Reading Substitutions in a Minibinder Against a Cyanobacterial Acetyltransferase

The target is a putative acetyltransferase from Cyanophyceae: MTKPQWATLSTEFIAQARQHLHYQAFVAEVAGTIVGSAGGQRFDGLYPWIFSYSDRQYGYIWGIYVEPDYRHRGIATRLTQLTVEHLRGIGCTRVVLNAAPKARPLYQRLGFIDSNLMQLDLNETKLP

The starting binder is: GEVFFRRAPPALAERIGEFFIVLDPLRRRRRRRRRDDDDDDDEDDRLYDRVERELRRVFRRARR

All structures and effects on binding here are a model's predictions, not measurements.

Problem: What does methionine in place of Glu14 do in the binder's first helix?

Solution: It is predicted to be harmful, so the starting design remains the parent, the best so far. Met14 keeps glutamate's contacts with target Ile14 and Arg18 and adds Ala15, but probably suits the positive arginine less well than an acid does.

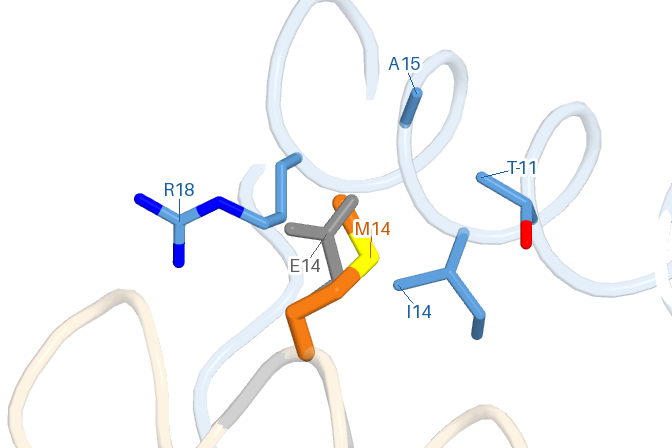
Methionine (new, orange) replaces Glu14 (old, gray) near target Thr11, Ile14, Ala15 and Arg18 (blue). Only one of the repeated predictions is pictured each time, with dashes for its possible hydrogen bonds; the discussion ignores those that don't recur across predictions.

Problem: How do methionine in place of Ala8 and threonine in place of Arg63, both in loops, fare together?

Solution: This mutant is far less likely to bind, by the model, and is dropped. Ala8 rested on target Ala25 and hydrogen-bonded to its backbone, while Arg63 touched target Thr33. No reliable binding arrangement emerges, and either substitution could be responsible.

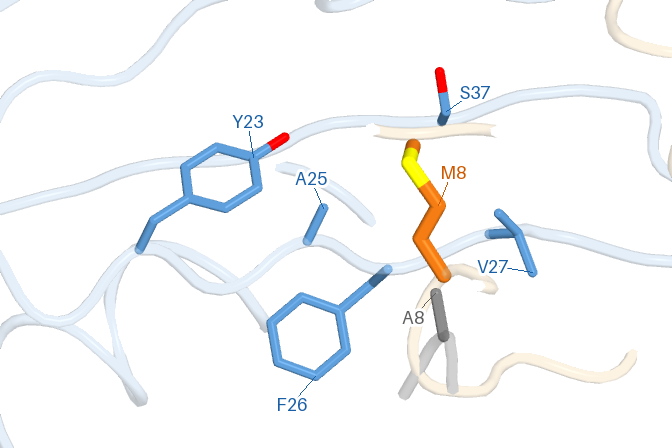
Methionine replaces Ala8 near target Tyr23, Ala25, Phe26 and Val27.

Problem: What about valine in place of Phe5 and tyrosine in place of Arg6, in the binder's strand?

Solution: The pair is predicted to be helpful, and this mutant becomes the parent. Val5 loses target Ile75 but still nestles against Ala28, Arg78, Leu79 and Leu82. Tyr6 keeps the backbone pairing with target Val27 and trades a salt bridge to Glu29 for a hydrogen bond. Valine and tyrosine both favor strands, which may help, though neither can be credited alone.

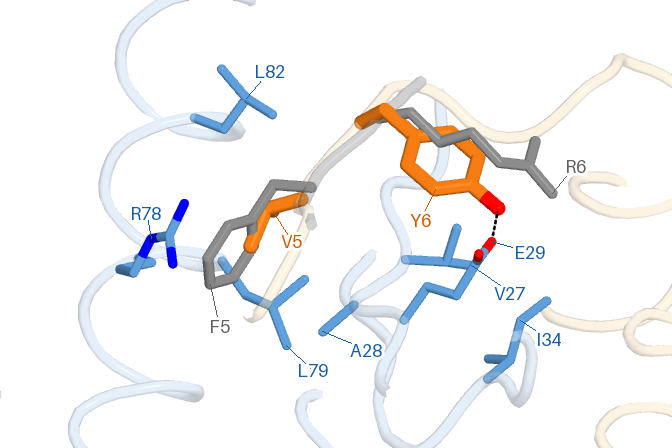
Valine and tyrosine replace Phe5 and Arg6 near target Val27, Ala28, Glu29 and Leu82.

Problem: How does the second helix take tyrosine in place of Phe59?

Solution: The mutant is predicted to bind more weakly and is set aside. The ring still covers target Ile34, Val35, Gly36, Ser37 and Tyr65, now reaching Glu67 and hydrogen-bonding to Ser37. However, binder Phe20 loses target Tyr65, so accommodating the hydroxyl may disturb nearby packing.

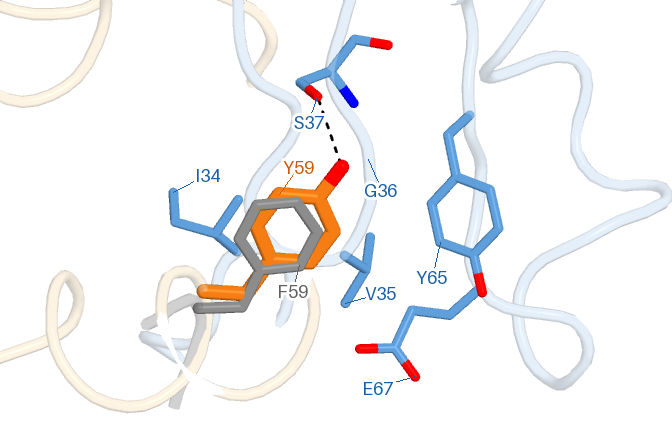
Tyrosine replaces Phe59 near target Ile34, Val35, Gly36, Ser37 and Tyr65.

Problem: What follows from aspartate in place of Arg31, a charge reversal in the first helix?

Solution: Binding is predicted to be tighter, and the substitution is kept. Arg31 lay against target Ala100, whereas Asp31 only grazes Ala100 and Pro101. These contacts do not explain the gain; perhaps the acid eases repulsion in this arginine-rich stretch of the binder.

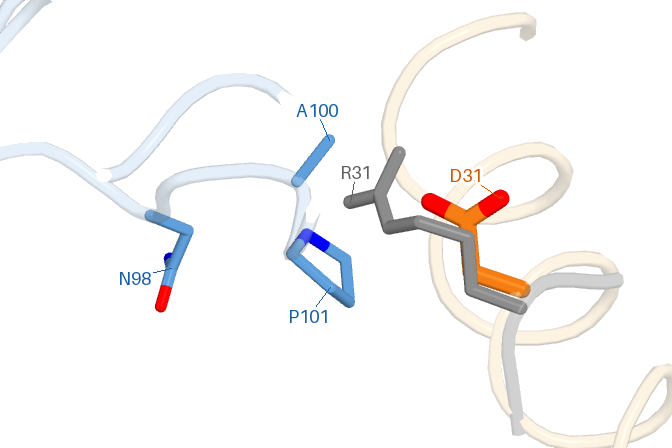
Aspartate replaces Arg31 near target Asn98, Ala100 and Pro101.

Problem: What happens with proline in place of Val22, in the same helix?

Solution: It is predicted to be very harmful, and the parent stands. Val22 leaned on target Trp6, but Pro22 finds no lasting partner, and binder Asp24 loses its hydrogen bond to target Gly63. Proline lacks the backbone hydrogen that helices rely on and probably distorts this one.

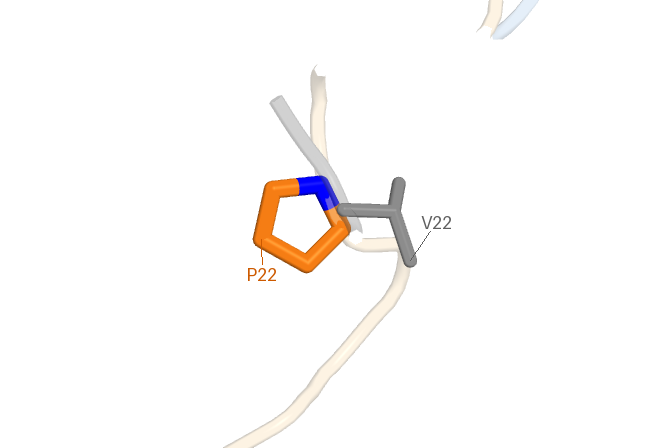
Proline replaces Val22, with the old binder laid onto the new pose.

Problem: And asparagine in place of Ile16, earlier in that helix?

Solution: By the model, binding becomes far less likely, so Ile16 stays. It sat against target Ser37, and the mutant cannot be placed on the target with any certainty. The site probably needs a nonpolar side chain, and asparagine is also a poor helix former.

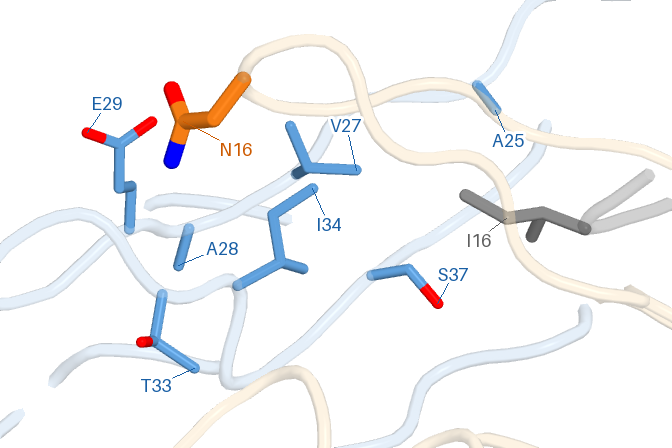
Asparagine replaces Ile16, laid onto the earlier pose near target Val27, Ile34 and Ser37.

Problem: What is the effect of tyrosine in place of Phe20, one turn along?

Solution: Weaker binding is predicted, and the parent is retained. Tyr20 keeps target Trp62, Gly63 and Tyr65, adds Ala38 and hydrogen-bonds to Ser37. Meanwhile, binder Asp24 and Glu52 lose their hydrogen bonds to the target. As at position 59, a new bond to Ser37 seems not to repay the disruption.

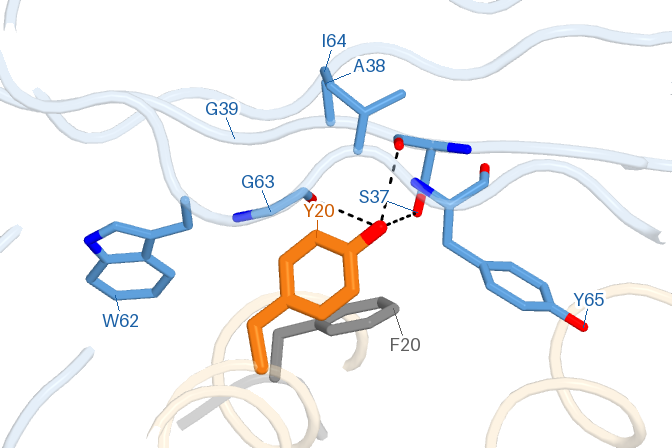
Tyrosine replaces Phe20 near target Ser37, Ala38, Trp62, Gly63 and Tyr65.

Problem: How does leucine in place of Phe20 compare with the parent?

Solution: It is predicted to be harmless but no improvement, so Phe20 stays. Leu20 exchanges the ring's contacts for one with target Ala38, while binder Asp24 picks up target Tyr60 and Trp62. The site apparently tolerates a smaller nonpolar group better than an added hydroxyl.

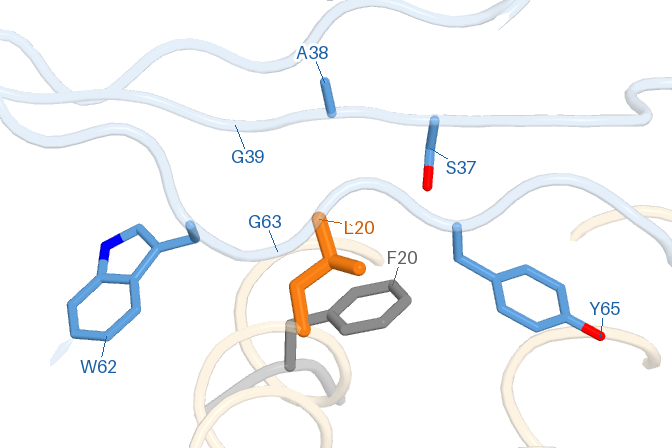
Leucine replaces Phe20 near target Ala38, Trp62, Gly63 and Tyr65.

Problem: What comes of aspartate in place of Glu52 and histidine in place of Phe59, both in the second helix?

Solution: The mutant is predicted to bind much more weakly and is discarded. The shorter Asp52 loses glutamate's hydrogen bond to target Tyr65, and the more polar His59 retains only target Ile34. Binder Arg56 also loses its salt bridge to target Glu67. Either substitution could have loosened this helix's hold.

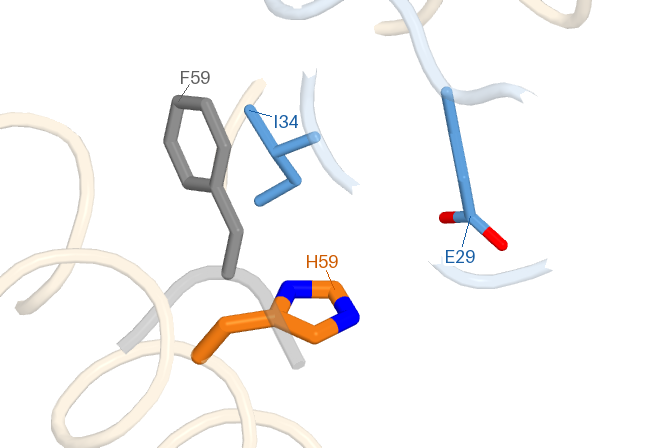
Histidine replaces Phe59 near target Glu29 and Ile34, with the old binder laid onto the new pose.

Problem: What does serine in place of Tyr6 do in the strand?

Solution: The change is predicted to be harmless, without a gain, and Tyr6 remains. Ser6 gives up the side-chain contacts with target Val27 and Glu29 but preserves the backbone bond to Val27. That pairing probably matters more than the ring.

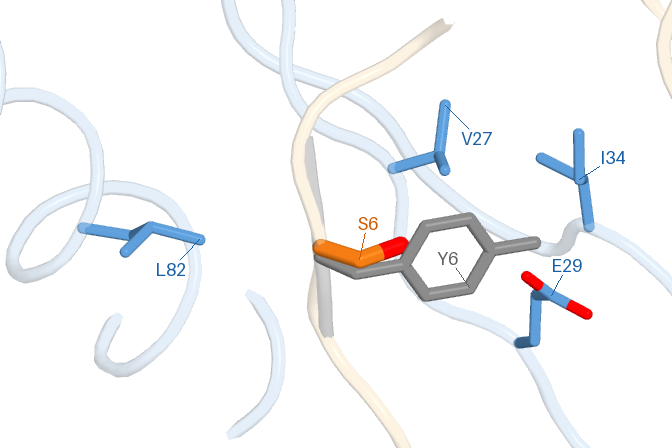
Serine replaces Tyr6 near target Val27 and Glu29.

Problem: How does phenylalanine in place of Glu52 fare?

Solution: It is predicted to be very harmful and is not kept. The hydrogen bond to target Tyr65 disappears, and Phe52 settles on the patch around target Ile34 to Ser37 that binder Phe59 occupies in the parent. This suggests that the helix has shifted, with new contacts coming at the expense of the overall fit.

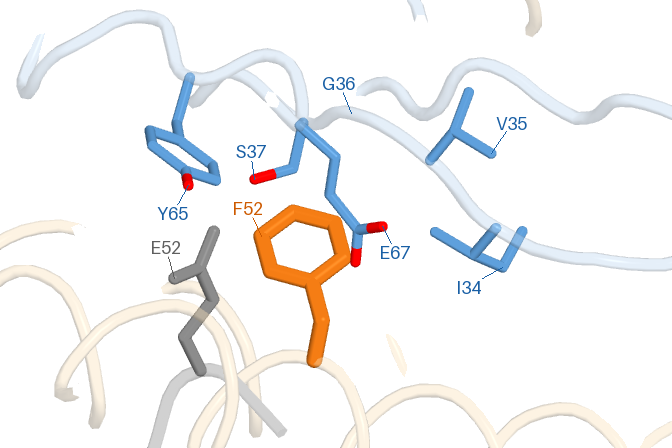
Phenylalanine replaces Glu52 near target Ile34, Ser37 and Tyr65, with the old binder laid onto the new pose.

Problem: What about glutamine in place of Arg60, late in the second helix?

Solution: The mutant is about as likely to bind, by the model, and the parent stays. Arg60 only brushed target Thr33, and Gln60 makes no persistent contact, so little seems to depend on this charge.

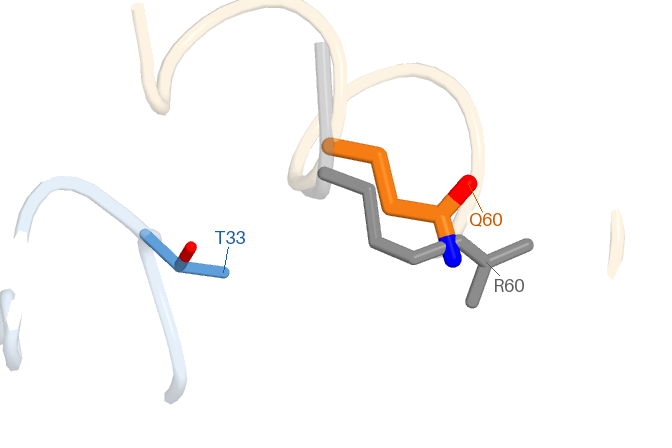
Glutamine replaces Arg60 near target Thr33.

Problem: What does phenylalanine in place of Ala8 do, just past the strand?

Solution: Binding is far less likely, by the model, so Ala8 remains. Alanine fitted against target Ala25, whereas this mutant yields no trustworthy complex. A large ring probably cannot fit where the two backbones come so close.

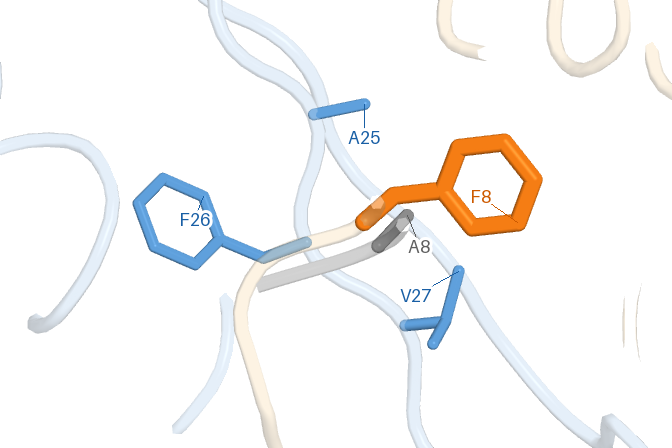
Phenylalanine replaces Ala8 near target Ala25, Phe26 and Val27.

Problem: What results from valine in place of Ile21, in the first helix?

Solution: This mutant is predicted to bind more tightly and becomes the parent. Though one carbon smaller, Val21 touches the same target residues: Ser10, Phe13, Ile14 and Trp62. Binder Arg27 gains a hydrogen bond to the backbone of target Ile64, so the trim may let the helix seat better.

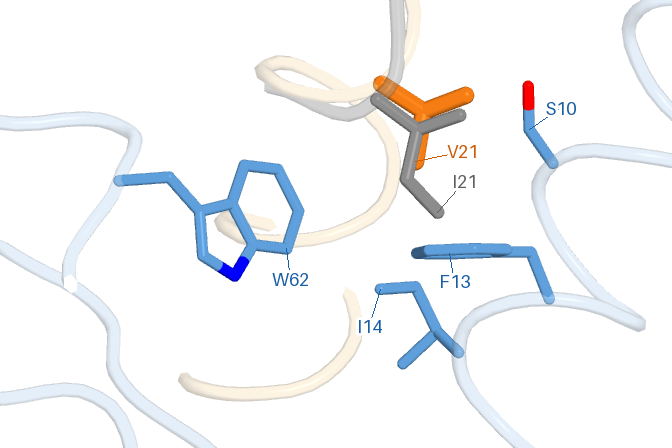
Valine replaces Ile21 near target Ser10, Phe13, Ile14 and Trp62.

Problem: How do glutamine in place of Arg28 and glutamate in place of Arg50, one in each helix, perform?

Solution: Together they are predicted to be harmless but bring no advantage, and neither is kept. Gln28 adds a hydrogen bond to arginine's contact with target Asn98. Glu50 skims target Trp6, where Arg50 had no regular partner. Neither positive charge appears essential.

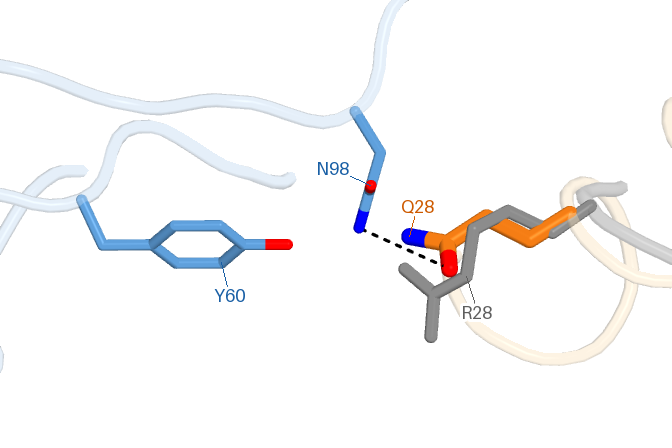
Glutamine replaces Arg28 near target Tyr60 and Asn98.

Problem: What happens with leucine in place of Ala8 and, in the second helix, isoleucine in place of Leu55?

Solution: The pair is predicted to be very harmful and is dropped. Ala8 met target Ala25 and Leu55 met target Tyr65, but the mutant's placement is too uncertain to read. Crowding at position 8 would fit the earlier mutants, although Ile55 may contribute.

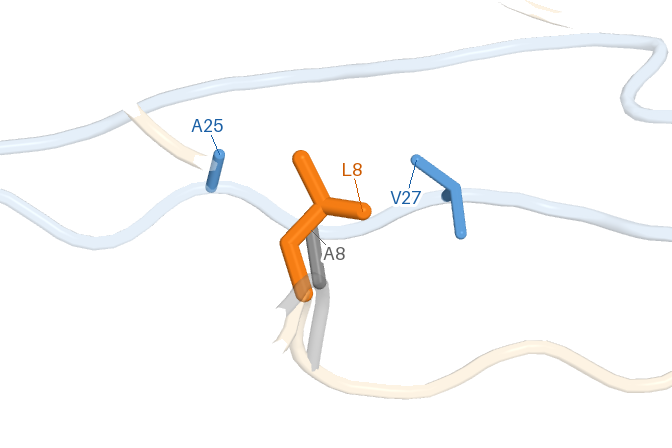
Leucine replaces Ala8 near target Ala25 and Val27.

The best design carries Val5, Tyr6, Val21 and Asp31 and is far more likely to bind than the starting design, by the model: GEVFVYRAPPALAERIGEFFVVLDPLRRRRDRRRRDDDDDDDEDDRLYDRVERELRRVFRRARR

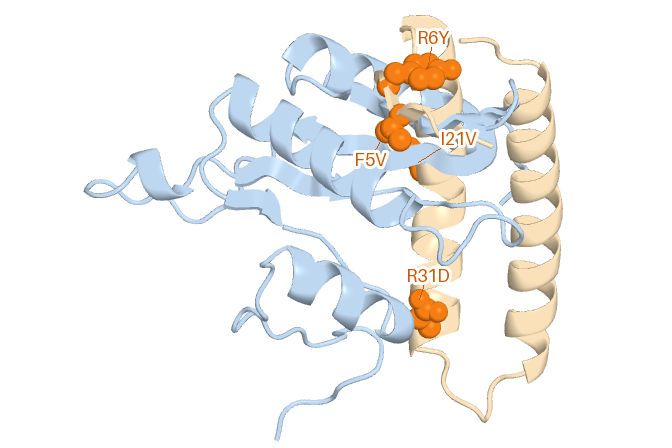
The final complex shows the target in pale blue, the binder in pale orange and the substituted side chains as orange spheres.

The predictions favor a binder whose strand and adjoining loop pair with the target's backbone at Ala25, Val27 and Glu29. Binder position 5 suits a compact nonpolar residue facing target Leu79 and Leu82, position 6 accepts tyrosine or serine, and position 8 should stay small.

In the first helix, they favor glutamate at 14 beside target Arg18, isoleucine at 16, phenylalanine or leucine at 20, valine at 21 and 22 against target Phe13 and Trp6 respectively, and aspartate over arginine at 31. The second helix holds target Tyr65 through Glu52 and Leu55, target Glu67 through Arg56, and target Ile34 to Ser37 through Phe59.

The predictions argue against bulk at position 8, asparagine at 16, proline at 22, phenylalanine at 52 and tyrosine at 20 or 59. Extra contacts are a poor guide here, as several mutants that add them are predicted to bind more weakly.